The target was a virulence factor domain-containing protein from Pseudomonadota.

Target sequence: MAALTIVSWRGIPAQVIVKQGRKSAKVLLSPRFQHAIDRAAMRAGKGGSEAYMADWQRGAPRECGDDLQAEAEAEAARIEARFDDEALKRLVRQKGLACPA

Starting antibody Fv, numbered sequentially along each chain: VH: QVQLVQSGAEVKKPGSSVKVSCKASGYSDIGNMIHWVRQAPGQGLEWIGVIFEESGETAYNQKFKGRATITADKSTSTAYMELSSLRSEDTAVYYCARVGFDISGRTETPEVWGQGTLVTVSS VL: QIQLTQSPSSLSASVGDRVTITCSASSSVYSVYWYQQKPGKAPKAWIYKTSNLESGVPSRFSGSGSGTDYTLTISSLQPEDFATYYCQQHYSEPLTFGGGTKVEIK

Here is the predicted structure of the unmutated complex.
Amino acid sequence: MAALTIVSWRGIPAQVIVKQGRKSAKVLLSPRFQHAIDRAAMRAGKGGSEAYMADWQRGAPRECGDDLQAEAEAEAARIEARFDDEALKRLVRQKGLACPA
Amino acid sequence: QVQLVQSGAEVKKPGSSVKVSCKASGYSDIGNMIHWVRQAPGQGLEWIGVIFEESGETAYNQKFKGRATITADKSTSTAYMELSSLRSEDTAVYYCARVGFDISGRTETPEVWGQGTLVTVSS
Amino acid sequence: QIQLTQSPSSLSASVGDRVTITCSASSSVYSVYWYQQKPGKAPKAWIYKTSNLESGVPSRFSGSGSGTDYTLTISSLQPEDFATYYCQQHYSEPLTFGGGTKVEIK
Repeated sequence: MAALTIVSWRGIPAQVIVKQGRKSAKVLLSPRFQHAIDRAAMRAGKGGSEAYMADWQRGAPRECGDDLQAEAEAEAARIEARFDDEALKRLVRQKGLACPA
Repeated sequence: QVQLVQSGAEVKKPGSSVKVSCKASGYSDIGNMIHWVRQAPGQGLEWIGVIFEESGETAYNQKFKGRATITADKSTSTAYMELSSLRSEDTAVYYCARVGFDISGRTETPEVWGQGTLVTVSS
Repeated sequence: QIQLTQSPSSLSASVGDRVTITCSASSSVYSVYWYQQKPGKAPKAWIYKTSNLESGVPSRFSGSGSGTDYTLTISSLQPEDFATYYCQQHYSEPLTFGGGTKVEIK
């Protein structure tokens, strides 16, 4: 019944949002994610506010349990583990794109 | 509610450098971009570059690459633009402009400009 | 780099006139941003994302356009609208401005 969404800049995650009706829980990922996003944006030539904001995206929502904060924290922990510093460095080199051409 | 206050006017000799400061009053959310723009007397506006205040990451107009350096000090909410190897054609008013972001439920805050800093380059 | 061409470069109009300023981009941008600058003052953000008025901007101002062609319109010119208006694109670096349109009342 609750829905979980990951907010990303291109392929780099930034925030987990879990919503149920009018309630929500939001968990920001650690600062290294925003730093990677900023660096990727500069490498991609996205220094303009419109260009930068155009690449923010929300992933497809998926159903999750009703403990909104716990669900958001659990997903954030999985993302933190999945995206180590080397993974973020690769994404930065690829200008935030998850799959290089 | 953010206000940008810039450092005072400067008179410089050719070949020297100038460093202009831009202090923000207020706080930033997730993202905060500080742009630098100049306007020569009687002329239009020219973009110099941008910095993400939080990370220090920058991008520059290629015209100024190698001469312009944009930095930020998060502890004082101050951004800086330094222009080296000054020439008489660098005489201009230099402006900072701030765009803030809150991706949780907002796209950006209103763009705010500093009052401008006149830099005069003459021998 | 994307060039923005504003037209006209200057105009003179009477109080109450409808004024239209154009901004043409050399390649497609998603929107433009408009600034008002009075002599001796910093530019003020005026219209963002093509058609959205900044806080405090009178409703006689409007913006429209898409792709490469954008306009700023003043439906009934007032004496306080004397200023130079600039468009800017925020899409591709360098973030270029138009050359400006000076609006004079007379």

Every structure and outcome here came from a model prediction, not an experiment.

In round 1, incorporating VH V50A/F52V and VL Y30P was predicted to reduce affinity relative to the starting template. VH F52 had rested against target D38, M42 and Y52, and VH V50 against target G47. The variant could not be placed reliably, but the smaller side chains probably underfilled this patch.

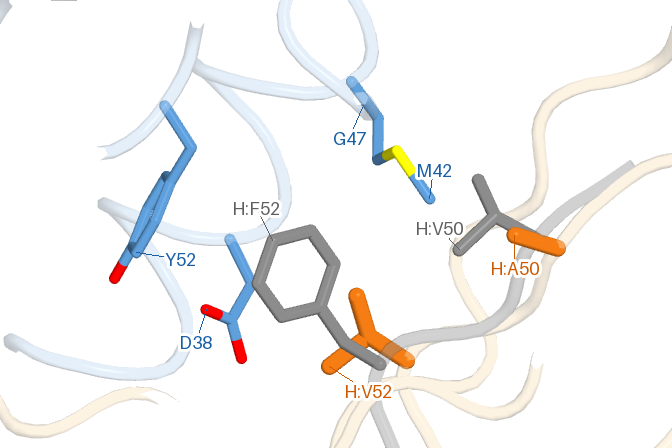
VH V50A/F52V near target D38, M42, G47 and Y52, with old side chains in gray, new ones in orange and the target in blue. Throughout, dashed lines are the polar contacts of just the one model drawn; the discussion ignores those that don't recur across predictions.

Following VH F52Y/S55N/F101Q and VL Y30R in round 2, the modelled complex showed severely impaired binding. VH S55 had hydrogen-bonded to target D38, and the VH F101 ring had covered target Y52 and M53, a role polar glutamine may fill poorly. Without a dependable structure, no single mutation could be blamed.

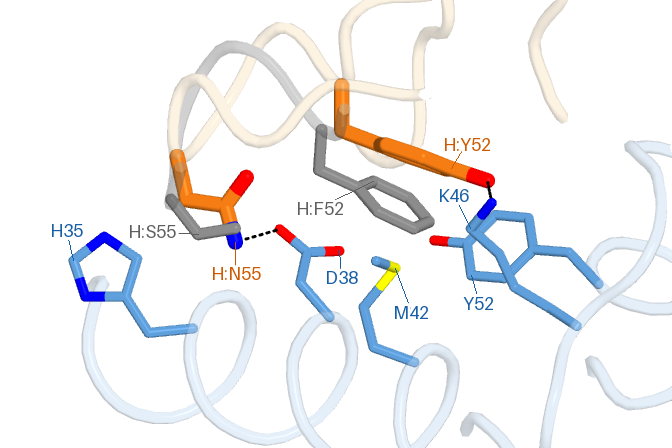
VH F52Y/S55N beside target H35, D38, M42 and Y52.

Judged against the template, VH F52H/A59F with VL H90L conferred diminished predicted binding in round 3. The new contacts were uncertain. Histidine may have been too polar to replace VH F52 against target M42 and Y52, while leucine removed a polar neighbour of target E50.

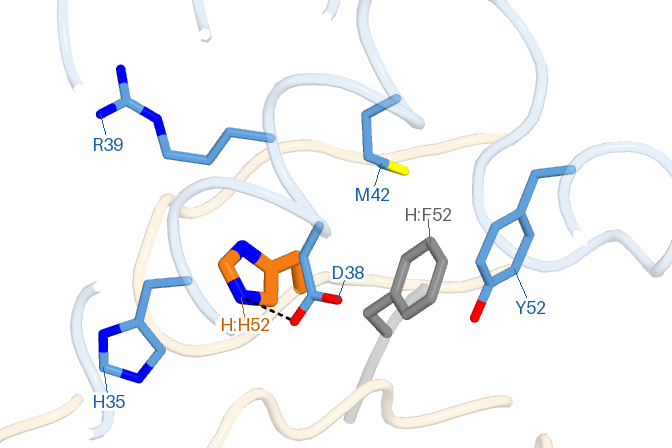
VH F52H among target D38, R39, M42 and Y52.

In round 4, incorporating VH F101M/S104R and VL S31Y/Y33F was expected to lower affinity. These mutations removed the ring against target Y52 and M53 and the VL serine that hydrogen-bonded to target E50. Either loss could have mattered, though no clear binding orientation emerged.

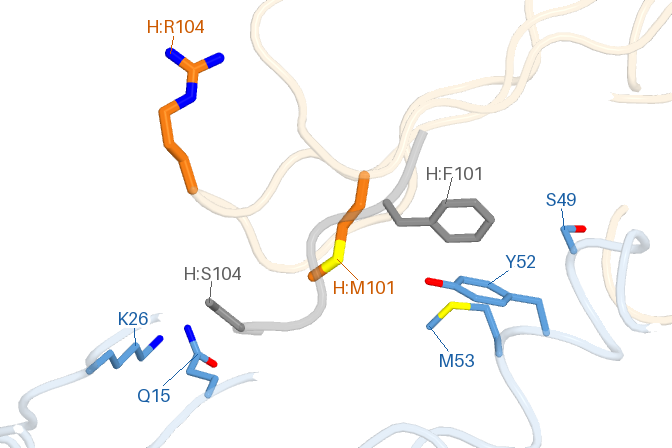
VH F101M/S104R overlaid on the template's pose, with target Q15, K26, Y52 and M53.

Following VH F52V/F101W and VL Y33S/Y91H in round 5, predicted binding fell sharply. Both phenylalanines touching target Y52 changed size, which plausibly spoiled the fit, whereas the VL tyrosines had only grazed target E50 and A51. The new interface remained unresolved.

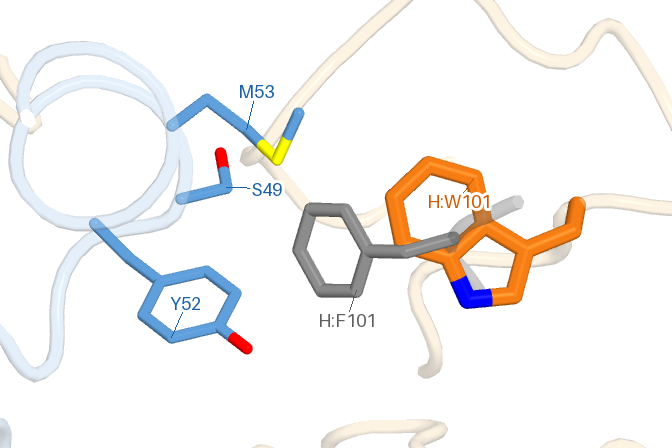
VH F101W superimposed on the template's pose, with target S49, Y52 and M53.

Against the template, VH E57D/T107I gave weaker computed binding in round 6. VH E57 had formed a salt bridge with target R39, while VH T107 had hardly reached target M53. Aspartate kept the charge but may have been too short, an inference with no reliable structure to confirm it.

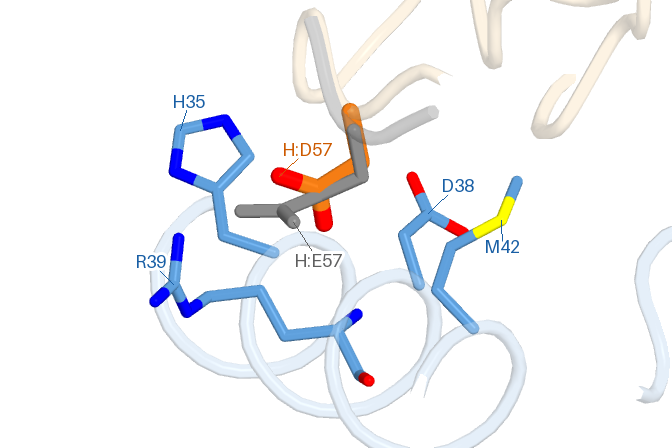
VH E57D facing target H35, D38, R39 and M42.

In round 7, incorporating VH I30T/F52K/S104D/E108D was predicted to reduce affinity. Of the replaced residues, only VH F52 had made substantial contact. Although the variant's placement was uncertain, a charged lysine against target M42 and Y52 seemed the likeliest cause.

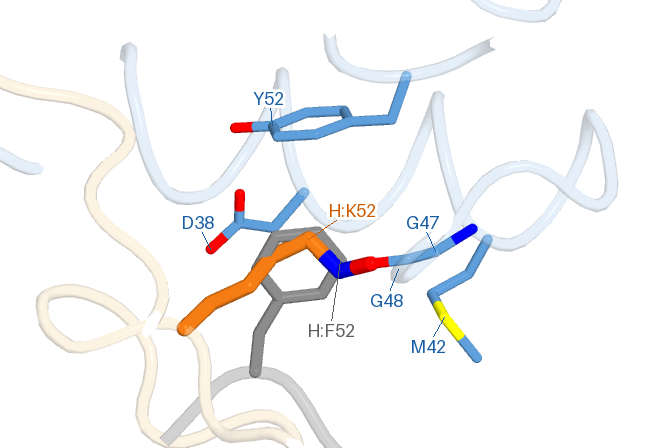
VH F52K near target D38, M42, G47 and Y52.

Following VH F52L/I103R and VL Y30T/L95H in round 8, modelled binding was essentially unchanged. VH L52 still met target D38, M42 and Y52, suggesting that a sizeable aliphatic group could replace the ring. VH R103 touched target L28 instead of W56, and VL H95 stayed against target G48. VL T30 gained a hydrogen bond to target E50, while VL E93 lost one to target G47. The starting design remained the template.

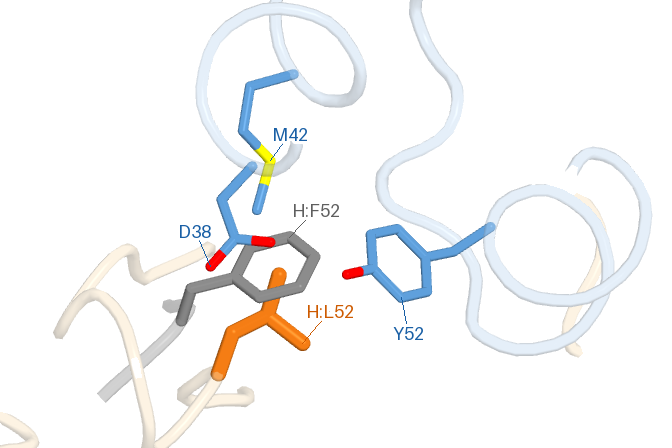
VH F52L with target D38, M42 and Y52.

Judged against the template, VH S55Y with VL Y30K conferred much stronger predicted binding in round 9. The tyrosine traded serine's hydrogen bond to target D38 for packing along the target helix at Q34 and H35, and VH E57 gained a hydrogen bond to target H35. VH I103 left target W56. Because VL K30 only skimmed target E50 and A54, the tyrosine was the more plausible contributor, though neither was tested alone. This variant became the template.

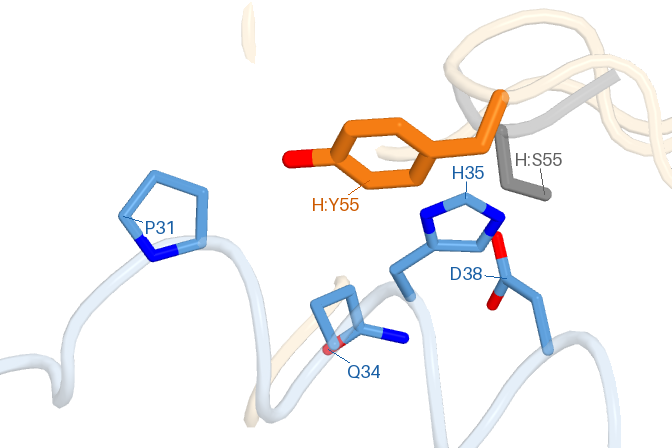
VH S55Y beside target P31, Q34, H35 and D38.

In round 10, incorporating VH F52L/Y55S was expected to weaken binding. Serine recovered its bond to target D38 but did not reach target Q34, and VH E57 let go of target H35. Leucine kept most of phenylalanine's contacts, missing target A41, so the loss may have come mainly from removing the tyrosine.

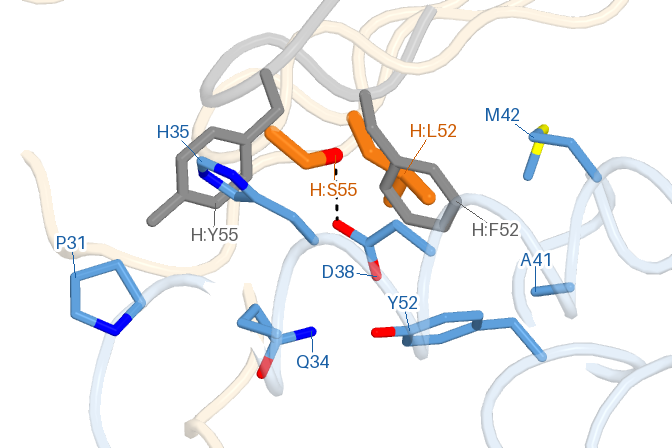
VH F52L/Y55S with target Q34, H35, D38, A41, M42 and Y52.

Following VH Y55S/T58A and VL E93M in round 11, the modelled complex showed impaired binding. VH E57 again lost target H35, and VH position 58 stayed peripheral. VL M93 lay against target G45 and G47 but lacked glutamate's hydrogen bond to the G47 backbone, a possible further cost.

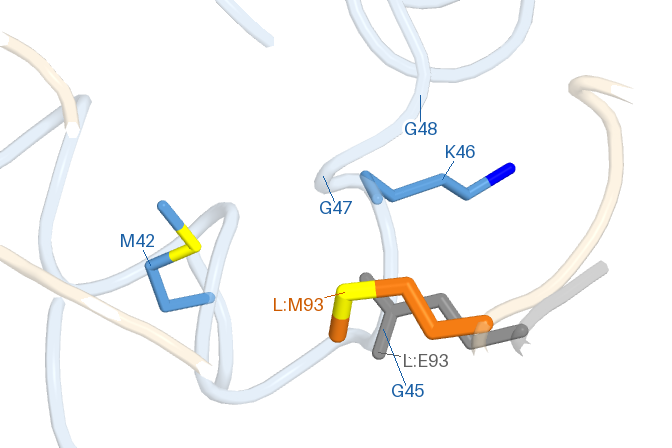
VL E93M at the target loop of G45, K46, G47 and G48.

Compared with the template, VH F52W/E57Q and VL Y91N/L95I gave far weaker predicted binding in round 12. No trustworthy complex was obtained. Tryptophan may have crowded the site by target A41, M42 and Y52, and glutamine removed the negative charge beside target H35 and R39.

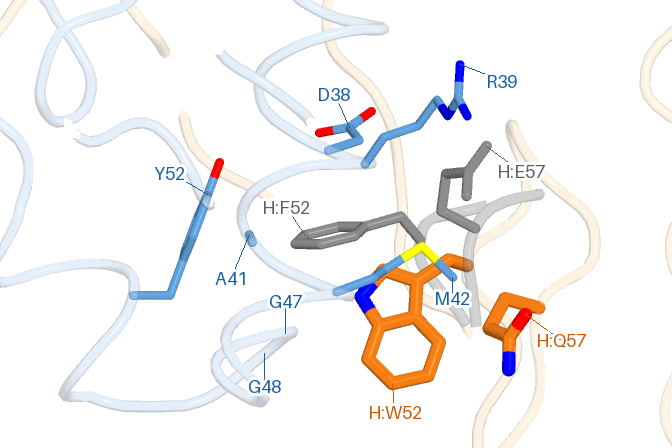
VH F52W/E57Q among target D38, R39, A41, M42 and Y52.

In round 13, incorporating VH R106L and VL K30Y/H90Q was predicted to boost affinity greatly. VH R106 had held a positive charge near target R58, whereas leucine settled along the target strand at W56, Q57 and R58, probably replacing repulsion with packing. Nearby, VH I103 regained target W56 and VH S104 reached target K26. VL Y30 leaned on target E50, and the hydrogen bond from VL position 90 moved from target S49 to the E50 backbone, with VH H35 taking over at S49. All three mutations entered the template, their separate contributions unknown.

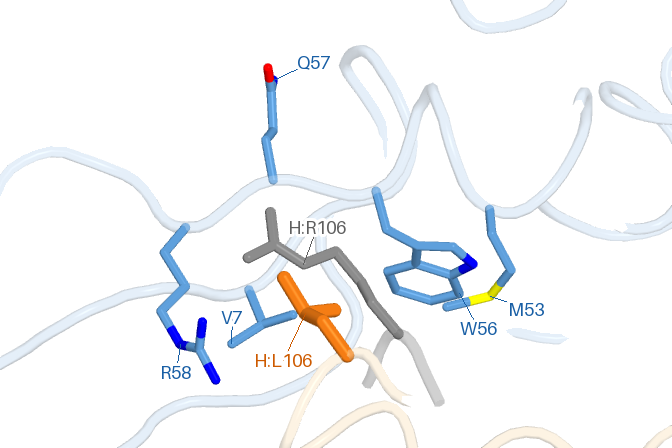
VH R106L alongside target W56, Q57 and R58.

Following VH G31L/Y55S/G105T and VL S92Y in round 14, the complex showed improved computed binding. Where glycine had made no lasting contact, VH L31 nestled against target Q34, Y52 and W56. Backbone hydrogen bonds linked VH T105 to target R58 and VH E54 to target H35, while VL Y92 had no consistent partner. VH S55 bonded to target D38 again. Since that reversion had appeared in two poorer variants, the other gains may have outweighed its cost. The whole set was carried forward.

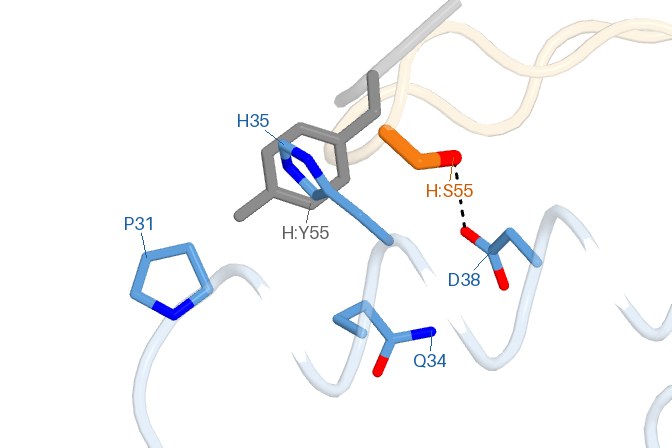
VH Y55S near target P31, Q34, H35 and D38.

Judged against this template, VH L31S with VL S31K conferred greatly diminished predicted binding in round 15. Serine kept none of leucine's packing, and the backbone bonds from VH E54 to target H35 and VL Q90 to target S49 disappeared. New salt bridges from VL K31 and K49 to target E50 apparently could not compensate, suggesting that hydrophobic packing mattered more.

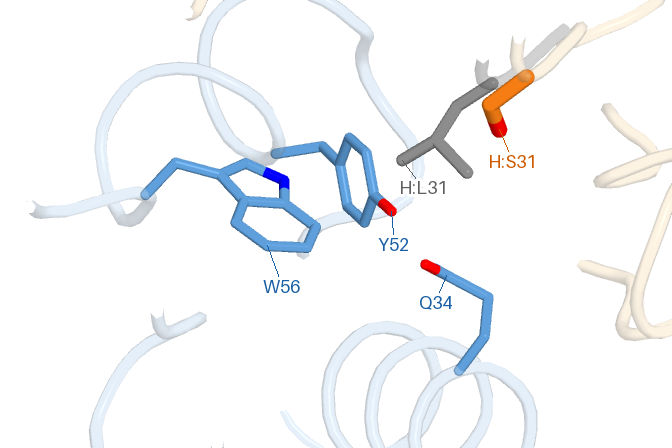
VH L31S facing target Q34, Y52 and W56.

In round 16, incorporating VH E54H/E57Q/E108A and VL Y91R was expected to reduce affinity. VH H54 lost the backbone bond to target H35, and VH Q57 touched target R39 without a salt bridge, although VH A108 still met target M53. VL R91 replaced a hydrogen bond to target K46 with a nearby like charge. Poorer charge matching was a likely explanation.

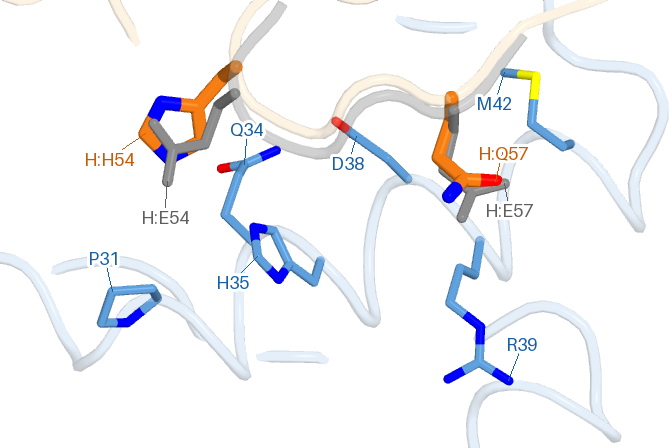
VH E54H/E57Q beside target Q34, H35, D38, R39 and M42.

Following VH L31D/F101N in round 17, modelled binding was impaired. VH D31 hydrogen-bonded to target Y52 but brought a negative charge close to target D38, and VH N101 retained only target M53. Both positions lost target W56, whose broad ring probably suited nonpolar partners better.

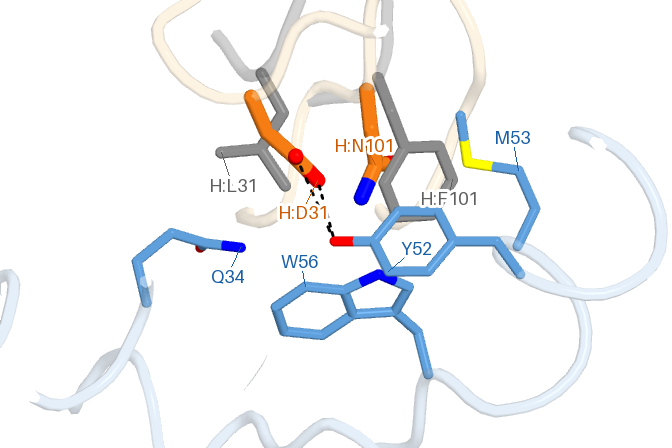
VH L31D/F101N with target Q34, Y52, M53 and W56.

The round 14 variant was the best overall, with a confidently modelled interface and far stronger predicted binding than the start. Its net mutations were VH G31L/G105T/R106L and VL H90Q/S92Y.

Final sequence: VH: QVQLVQSGAEVKKPGSSVKVSCKASGYSDILNMIHWVRQAPGQGLEWIGVIFEESGETAYNQKFKGRATITADKSTSTAYMELSSLRSEDTAVYYCARVGFDISTLTETPEVWGQGTLVTVSS VL: QIQLTQSPSSLSASVGDRVTITCSASSSVYSVYWYQQKPGKAPKAWIYKTSNLESGVPSRFSGSGSGTDYTLTISSLQPEDFATYYCQQQYYEPLTFGGGTKVEIK

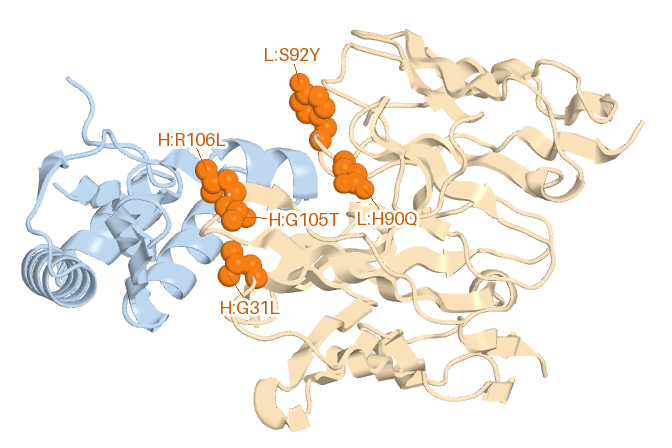
The whole final complex, with the target in pale blue, the binder in pale orange and side chains that differ from the start as orange spheres.

Overall, the predictions favored hydrophobic coverage of target M42, Y52, M53 and W56, although every preference was inferred from mutations made in groups. That meant leucine at VH 31 and 106 and phenylalanine at VH 52 and 101, supported by VH M33 and I103. Leucine was tolerated at VH 52 in one combination, but variants with smaller, bulkier or more polar residues there all fared worse. At VH 55, tyrosine looked preferable in earlier templates, while serine bonded to target D38 served in the best design.

Around this core, the predictions favored matched polar partners: glutamate at VH 57 for target R39, glutamate at VL 93 for the target G47 backbone, and VL S31, Q90 and Y91 for hydrogen bonds around target K46, S49 and E50. They argued against small polar residues at VH 31, against like charges near target D38, K46 or R58, and against giving up core packing for extra salt bridges.